Researcher: How can a small protein grip a site that mixes polar strand backbone with greasy side chains from neighbouring helices? The target is F420-0:gamma-glutamyl ligase from Oscillospiraceae, and the design is a 67-residue minibinder.

Target sequence: MGEVAPGDDLAEHIWKAMEASGVTPEQGDLLVVAHKVVSKAEGRVVNMAEVQAGPEAVRLAEETSHTPQLTQLILDESREVYPYHDRGILMSRHRLGWTCANAAIDHSNAPQGQAILLPLDPDESARRLRAALEERTGVSMPVLISDTHGRPLREGIIGIAVGCCGLEAVKNYVGRTDRFGQRLNVSREAVADELCSAASLCMGQADESVPAVLIRGYAYTPAETGTAPLKRKPERELFHPACDKREGGEQL

Starting binder: GEEEIMEFIQDVAEELEAEGYEVKPIIIYMFNLNPDPENGKRERLVIYIDKKTGELLRAIYIEQPLN

A model of the two together, with the target as the first chain:
Amino acid sequence: MGEVAPGDDLAEHIWKAMEASGVTPEQGDLLVVAHKVVSKAEGRVVNMAEVQAGPEAVRLAEETSHTPQLTQLILDESREVYPYHDRGILMSRHRLGWTCANAAIDHSNAPQGQAILLPLDPDESARRLRAALEERTGVSMPVLISDTHGRPLREGIIGIAVGCCGLEAVKNYVGRTDRFGQRLNVSREAVADELCSAASLCMGQADESVPAVLIRGYAYTPAETGTAPLKRKPERELFHPACDKREGGEQL
Amino acid sequence: GEEEIMEFIQDVAEELEAEGYEVKPIIIYMFNLNPDPENGKRERLVIYIDKKTGELLRAIYIEQPLN
Repeated sequence: MGEVAPGDDLAEHIWKAMEASGVTPEQGDLLVVAHKVVSKAEGRVVNMAEVQAGPEAVRLAEETSHTPQLTQLILDESREVYPYHDRGILMSRHRLGWTCANAAIDHSNAPQGQAILLPLDPDESARRLRAALEERTGVSMPVLISDTHGRPLREGIIGIAVGCCGLEAVKNYVGRTDRFGQRLNVSREAVADELCSAASLCMGQADESVPAVLIRGYAYTPAETGTAPLKRKPERELFHPACDKREGGEQL
Repeated sequence: GEEEIMEFIQDVAEELEAEGYEVKPIIIYMFNLNPDPENGKRERLVIYIDKKTGELLRAIYIEQPLN
């Protein structure tokens, strides 16, 4: 298994893989790429031994059974650490704007005392990859960057979109009727997450030999809004301390 | 060949449409960034979705040697 190094041309790696697999992009195709190969190409791998932990990281590490170094990385990647945590889990609002465990850092599967962070700006990462692949293929494909996340209230990890370029990440069905003629009140489909979940079925669970997939036949809506529509404001996140579920009596 | 595989994919869609579904096949092509140059293959998962309901009707894995 070849490794993507910092500064590597990820678009070249993907193009060569498409060529070796006999796949030629066509209009209407879209691409899903695992964030780890993007993060590696962009230098987002951190040597834990080089991390200097401050007093807050030391204090929280005692409460979560994380190392102070991992805790410092979580703090660095977070806008806000929540008061809710457990052994091995530190919940926070990621600097990218959603709630997740341990700032999406996975150190337990990282070799050599390393941790892998999400890309600094995954929407921009997706945009650059789309542009570079268009130069090689002549086809402007939407690009999704995926990561696997656990979910509150349900067991298991699924793929979600941490980066998006070229397609509408959330499809709005407000005002439509269902197949029985009943009006839909509010229905917003997280299409980008669904596509990443479908891709994760193919990307391998135990042997990570497939870091990218091309999806053909899904009718997406072009858009340049990135992942912003997937992100909730803090007052609308169920487990955020500022969630205002009592005001007005209605919840979305 | 590839033409025979694409005909098969379409035949399955037509069978499902004859059963009353409005079918939208989706093909997911897989890439290994470190491929074996001597044993190249085209791997795909074909997913058949009822366009009206979003129901997954069938999923078929197809692998084809390239050389």

Modeller: The binder's first strand hydrogen-bonds along a target strand, while its side chains and the following loop rest against the surrounding surface. All structures and binding effects here are inferred by computation, not measured. Each step is compared with the baseline, the best design so far.

Researcher: What does Met30→Phe do in that first strand?

Modeller: Predicted binding is about unchanged, so the baseline stays. The ring keeps methionine's contacts with target Cys202 and Val210 and adds Val213, but binder Ile28 and Phe31 lose some packing, possibly offsetting that.

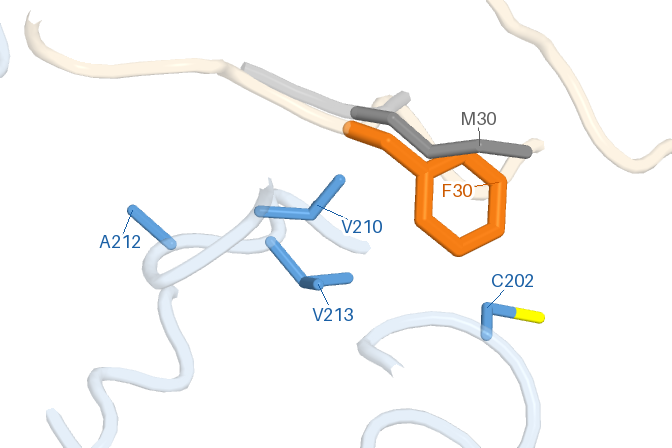
Met30→Phe beside target Cys202, Val210 and Val213, with the old side chain gray, the new orange and target residues blue. Each close-up shows one of several predicted models, with close polar atoms joined by dashes; a bond that most other predictions lack is treated as absent in the text.

Researcher: And Phe31→Leu, in the following loop?

Modeller: It is predicted to boost binding and becomes the baseline. Leucine keeps target Met18, Ala212 and Val213 but gives up Ala17, Ser21, Val23 and Leu214. Binder Met30 gains a backbone hydrogen bond to target Ser21, so the smaller side chain may let the strand settle better.

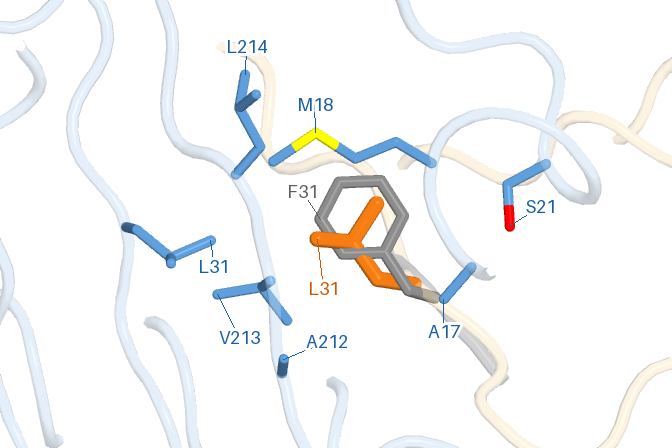
Phe31→Leu among target Met18, Ser21, Ala212 and Val213.

Researcher: What about Met30→Leu/Leu31→Tyr?

Modeller: That ranks far worse and is dropped. The binder sits differently, with its residue 31 bonding to the backbone of target Leu214 instead of Ala212. Tyrosine may be too bulky for leucine's place, though the substitutions are not separated here.

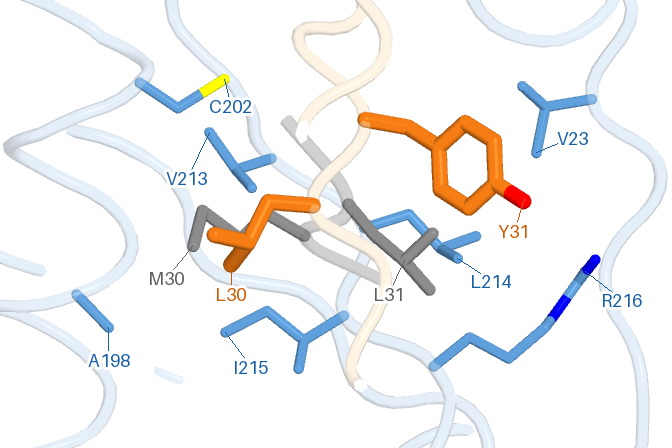
Met30→Leu/Leu31→Tyr near target Val23, Cys202 and Leu214, with the old binder laid onto the new pose.

Researcher: How does Tyr29→Lys/Leu31→Val fare?

Modeller: It brings a large predicted loss. Lysine lacks the tyrosine's packing against target Val23, Leu214 and Arg216, and the strand pairing slips: binder residues 29 and 31 now bond to target Arg216 and Leu214. The original side chains probably help hold the strands in register.

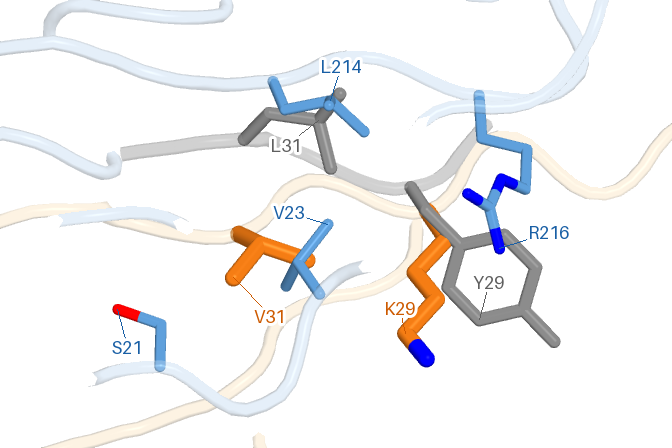
Tyr29→Lys/Leu31→Val near target Val23, Leu214 and Arg216, with the old binder laid onto the new pose.

Researcher: Asn32→Asp puts a charge in the loop. What follows?

Modeller: The variant is a far poorer predicted binder, with no reliable placement on the target. Asparagine only grazes target Ala17, Ser21 and Ser209, so its contacts explain little. A negative charge may be costly to shield from water here.

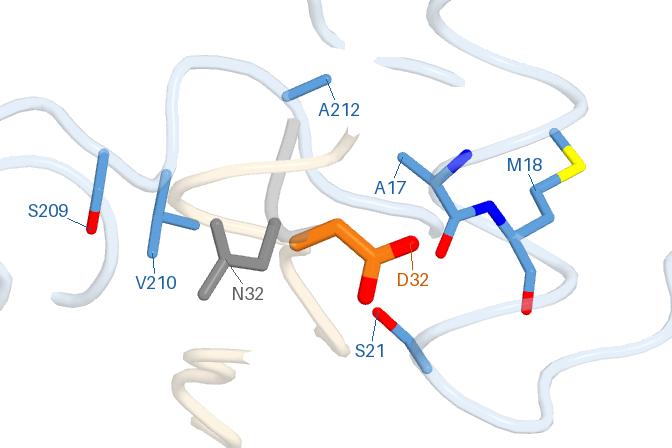
Asn32→Asp laid onto the earlier pose, near target Ala17, Ser21 and Ser209.

Researcher: And Leu66→Glu, near the binder's end?

Modeller: It ranks about the same, and leucine stays. Contact moves from target Ser21 to Ala20, at what may be an edge wet enough to tolerate charge.

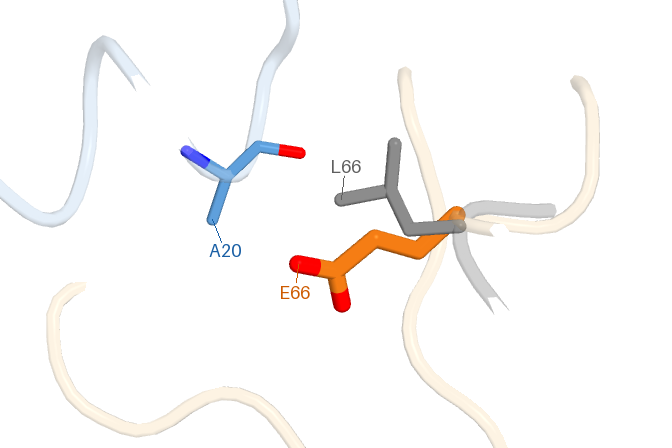
Leu66→Glu beside target Ala20, with the old binder laid onto the new pose.

Researcher: What comes of Met30→Phe/Gly40→Pro?

Modeller: A predicted gain, and both carry forward. Phenylalanine keeps methionine's contacts with target Ser21, Cys202 and Val210. Proline brushes target Ala20, where glycine has no lasting contact, and may stiffen its loop. Met30→Phe alone is neutral, but in the starting design, so proline's credit remains uncertain.

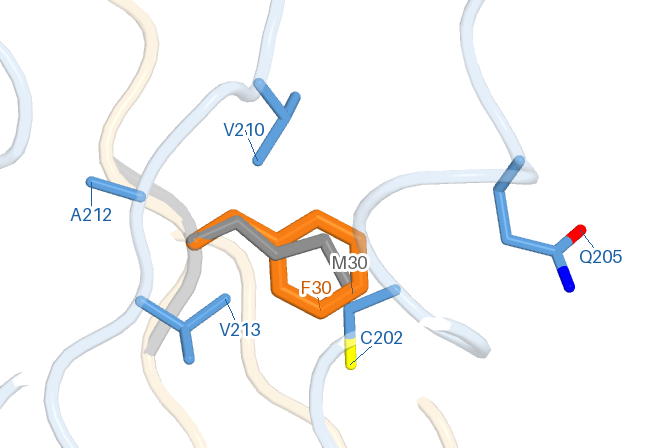
Met30→Phe beside target Cys202, Gln205 and Val210.

Researcher: How about Ile27→Val/Asn32→Tyr?

Modeller: The pair is predicted to diminish binding. Valine preserves the backbone bond to target Arg216, and tyrosine lies against target Ser209 and Val210, making firmer contact than asparagine. However, binder Arg42 loses its hydrogen bond to target Gly22, and binder Leu66 leaves target Ser21, which may outweigh the additions.

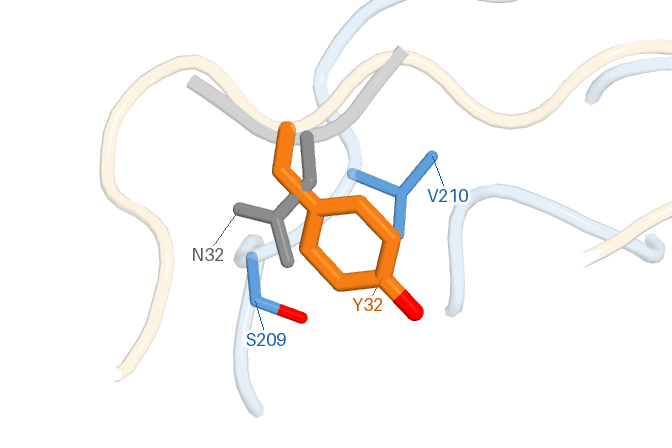
Asn32→Tyr beside target Ser209 and Val210.

Researcher: What does Ile26→Glu do, earlier in the strand?

Modeller: It ranks worse. Glutamate still meets target Tyr218 and adds Gly217, but a carboxylate probably suits that aromatic neighbour less than isoleucine's hydrocarbon does.

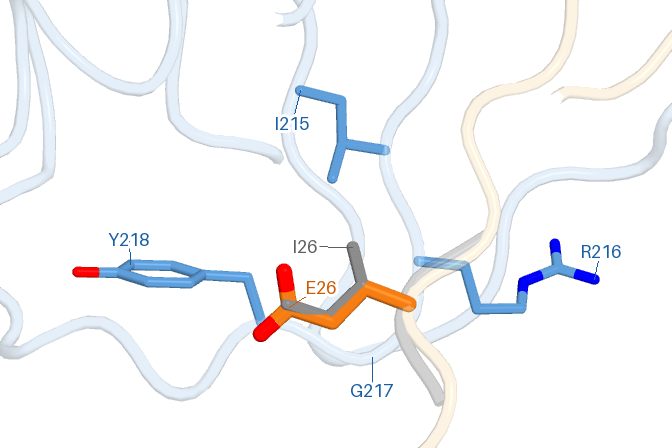
Ile26→Glu beside target Gly217 and Tyr218.

Researcher: And Tyr29→Arg/Phe30→Tyr?

Modeller: The predicted loss is large, and no dependable binding position emerges. The baseline's rings cover target Val23, Leu214, Cys202 and Val210. Adding a charge and a hydroxyl plausibly mismatches that nonpolar surface, though either could be responsible.

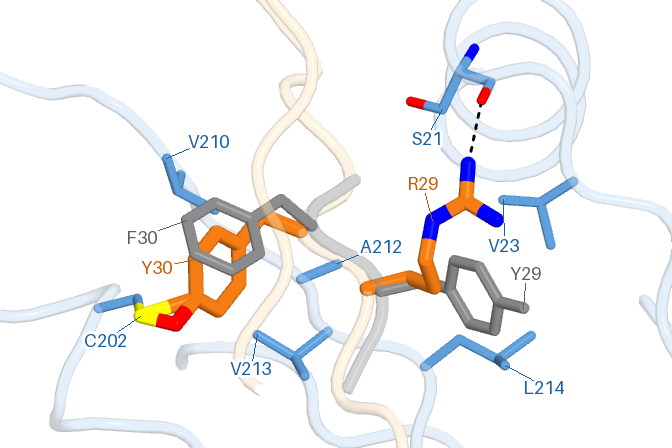
Tyr29→Arg/Phe30→Tyr near target Val23, Cys202, Val210 and Leu214.

Researcher: What happens with Leu33→Phe in the loop?

Modeller: Predicted binding holds level, so the baseline stands. The ring retains leucine's contacts with target His13, Ala17 and Pro211 and also reaches Val4, Leu10 and Ile14. Wider contact alone does not ensure a better ranking.

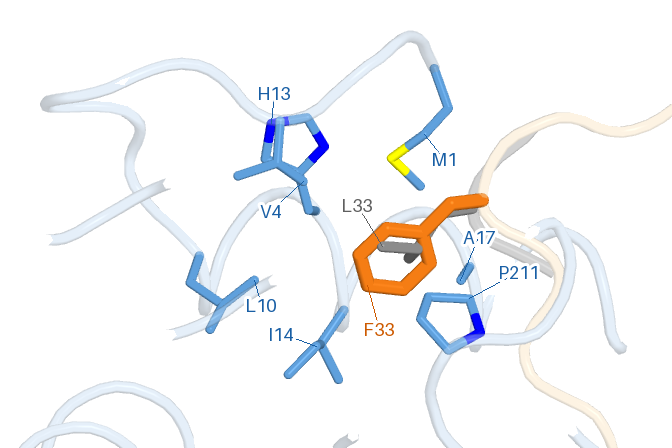
Leu33→Phe among target Val4, Leu10, His13, Ile14 and Pro211.

Researcher: And Phe30→Leu/Leu33→Phe?

Modeller: This is a better predicted binder and the new baseline. Binder Leu30 keeps the contacts with target Ser21, Cys202 and Val210, while binder Phe33 again spreads across the hydrophobic patch. Since Leu33→Phe alone is neutral, the substitutions may cooperate, with the smaller residue easing the larger one's fit.

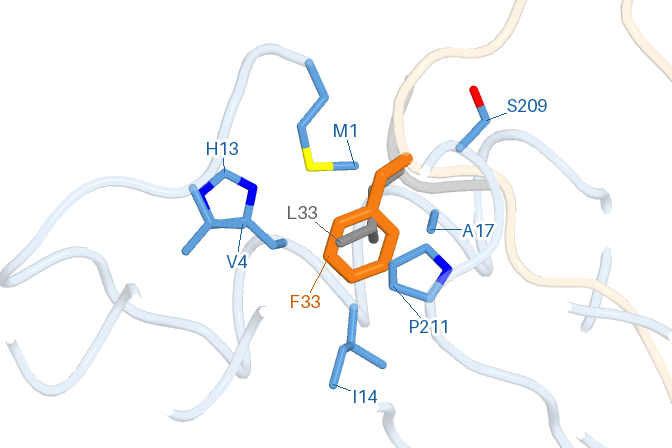
Leu33→Phe near target Val4, His13, Ile14, Ser209 and Pro211.

Researcher: What about Ile26→Phe/Lys41→Tyr?

Modeller: Together they are predicted to diminish binding sharply. Phenylalanine keeps target Tyr218 and adds Ile215 and Gly217, while binder residue 41, in the second strand, only skims target Ala20 and Ser21 either way. These contacts do not explain the loss.

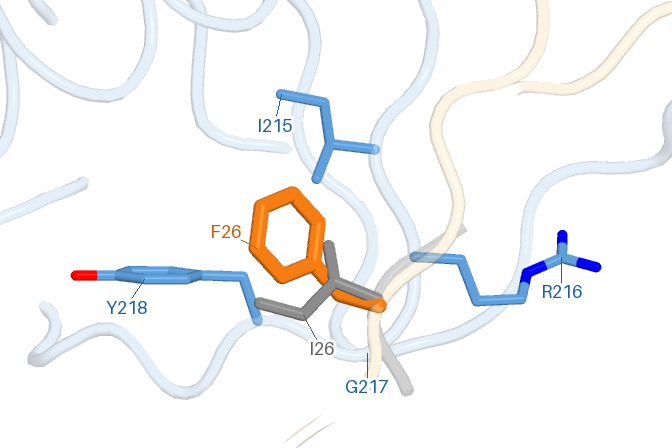
Ile26→Phe beside target Ile215, Gly217 and Tyr218.

Researcher: How does Pro25→Ser/Leu31→Gln compare?

Modeller: It ranks far worse. Serine, like proline, hardly meets target Arg216 and Gly217. Glutamine hydrogen-bonds to target Ser21 and the Met18 backbone but loses leucine's contact with Val213. Those bonds may not repay burying an amide, and losing proline's rigidity could also matter.

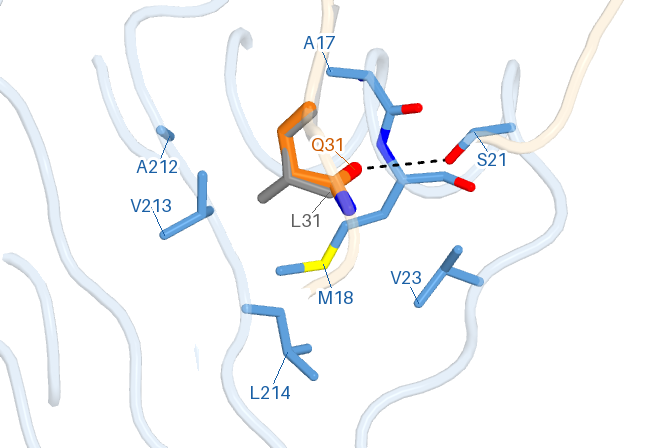
Leu31→Gln among target Met18, Ser21, Ala212 and Val213.

Researcher: And Leu66→Tyr?

Modeller: That makes a poorer predicted binder. Contact moves from target Ser21 to Ala20, as it does harmlessly with glutamate. The ring's bulk may instead disturb its neighbours: binder Pro35 leaves target Ala20, and binder Arg42 loses its bond to target Gly22.

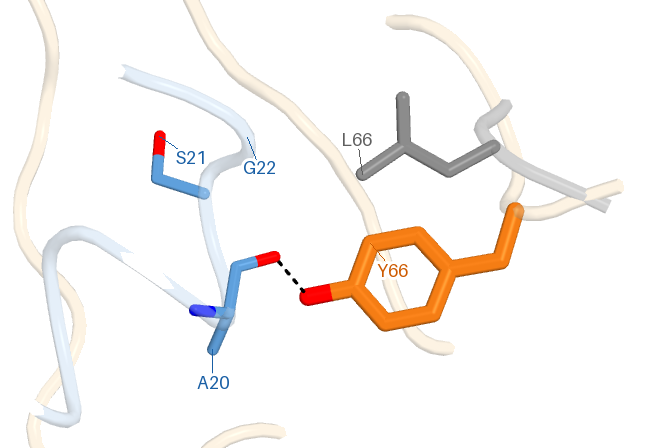
Leu66→Tyr beside target Ala20, Ser21 and Gly22.

Researcher: What does Lys24→Gln/Leu30→Phe give?

Modeller: No appreciable predicted change, so neither is kept. Glutamine hydrogen-bonds to the backbone of target Gly217, where lysine simply rests, and phenylalanine repeats leucine's contacts with target Ser21, Cys202 and Val210.

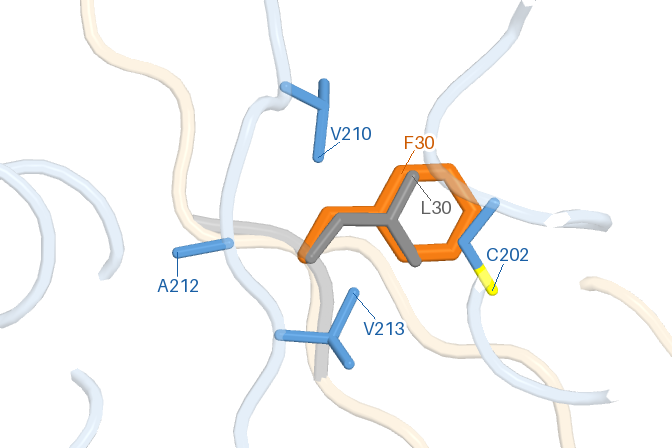
Leu30→Phe beside target Cys202 and Val210.

Researcher: Which design ranks best overall?

Modeller: The one carrying Met30→Leu/Phe31→Leu/Leu33→Phe/Gly40→Pro, a far better predicted binder than the start, with a confidently modelled interface.

Final binder: GEEEIMEFIQDVAEELEAEGYEVKPIIIYLLNFNPDPENPKRERLVIYIDKKTGELLRAIYIEQPLN

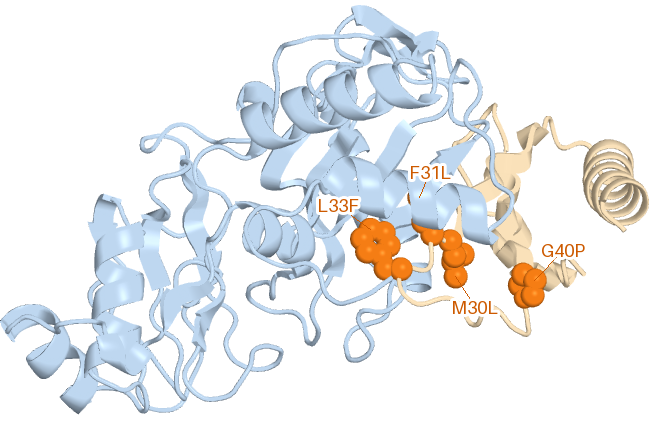
The final complex, with the target pale blue, the binder pale orange and side chains that differ from the start as orange spheres.

Researcher: So what does this target want from a binder?

Modeller: The predictions favor a strand and loop held in register, with binder residues 27, 29, 31 and 33 bonding to the backbone of target Arg216, Leu214, Ala212 and Ser209. Largely nonpolar side chains flank that pairing: binder Ile26 against target Tyr218, binder Ile28 against target Cys202 and Ile215, and binder Tyr29 over target Val23 and Leu214.

Within the binder, they favor a medium-sized aliphatic residue, leucine, at 31. Position 30 accepts several hydrophobic residues, and leucine there does well alongside Phe33. Pro40 belongs to a favorable pair, and the bond from Arg42 to target Gly22 appears worth preserving.

They disfavor acidic residues at binder positions 26 and 32 and tyrosine at 66. Variants that replace Tyr29 with a charged residue, or Leu31 with tyrosine, valine or glutamine, also rank far worse, though each carries a second substitution. Throughout, predicted binding seems to depend more on fit and matching polarity than on added contact.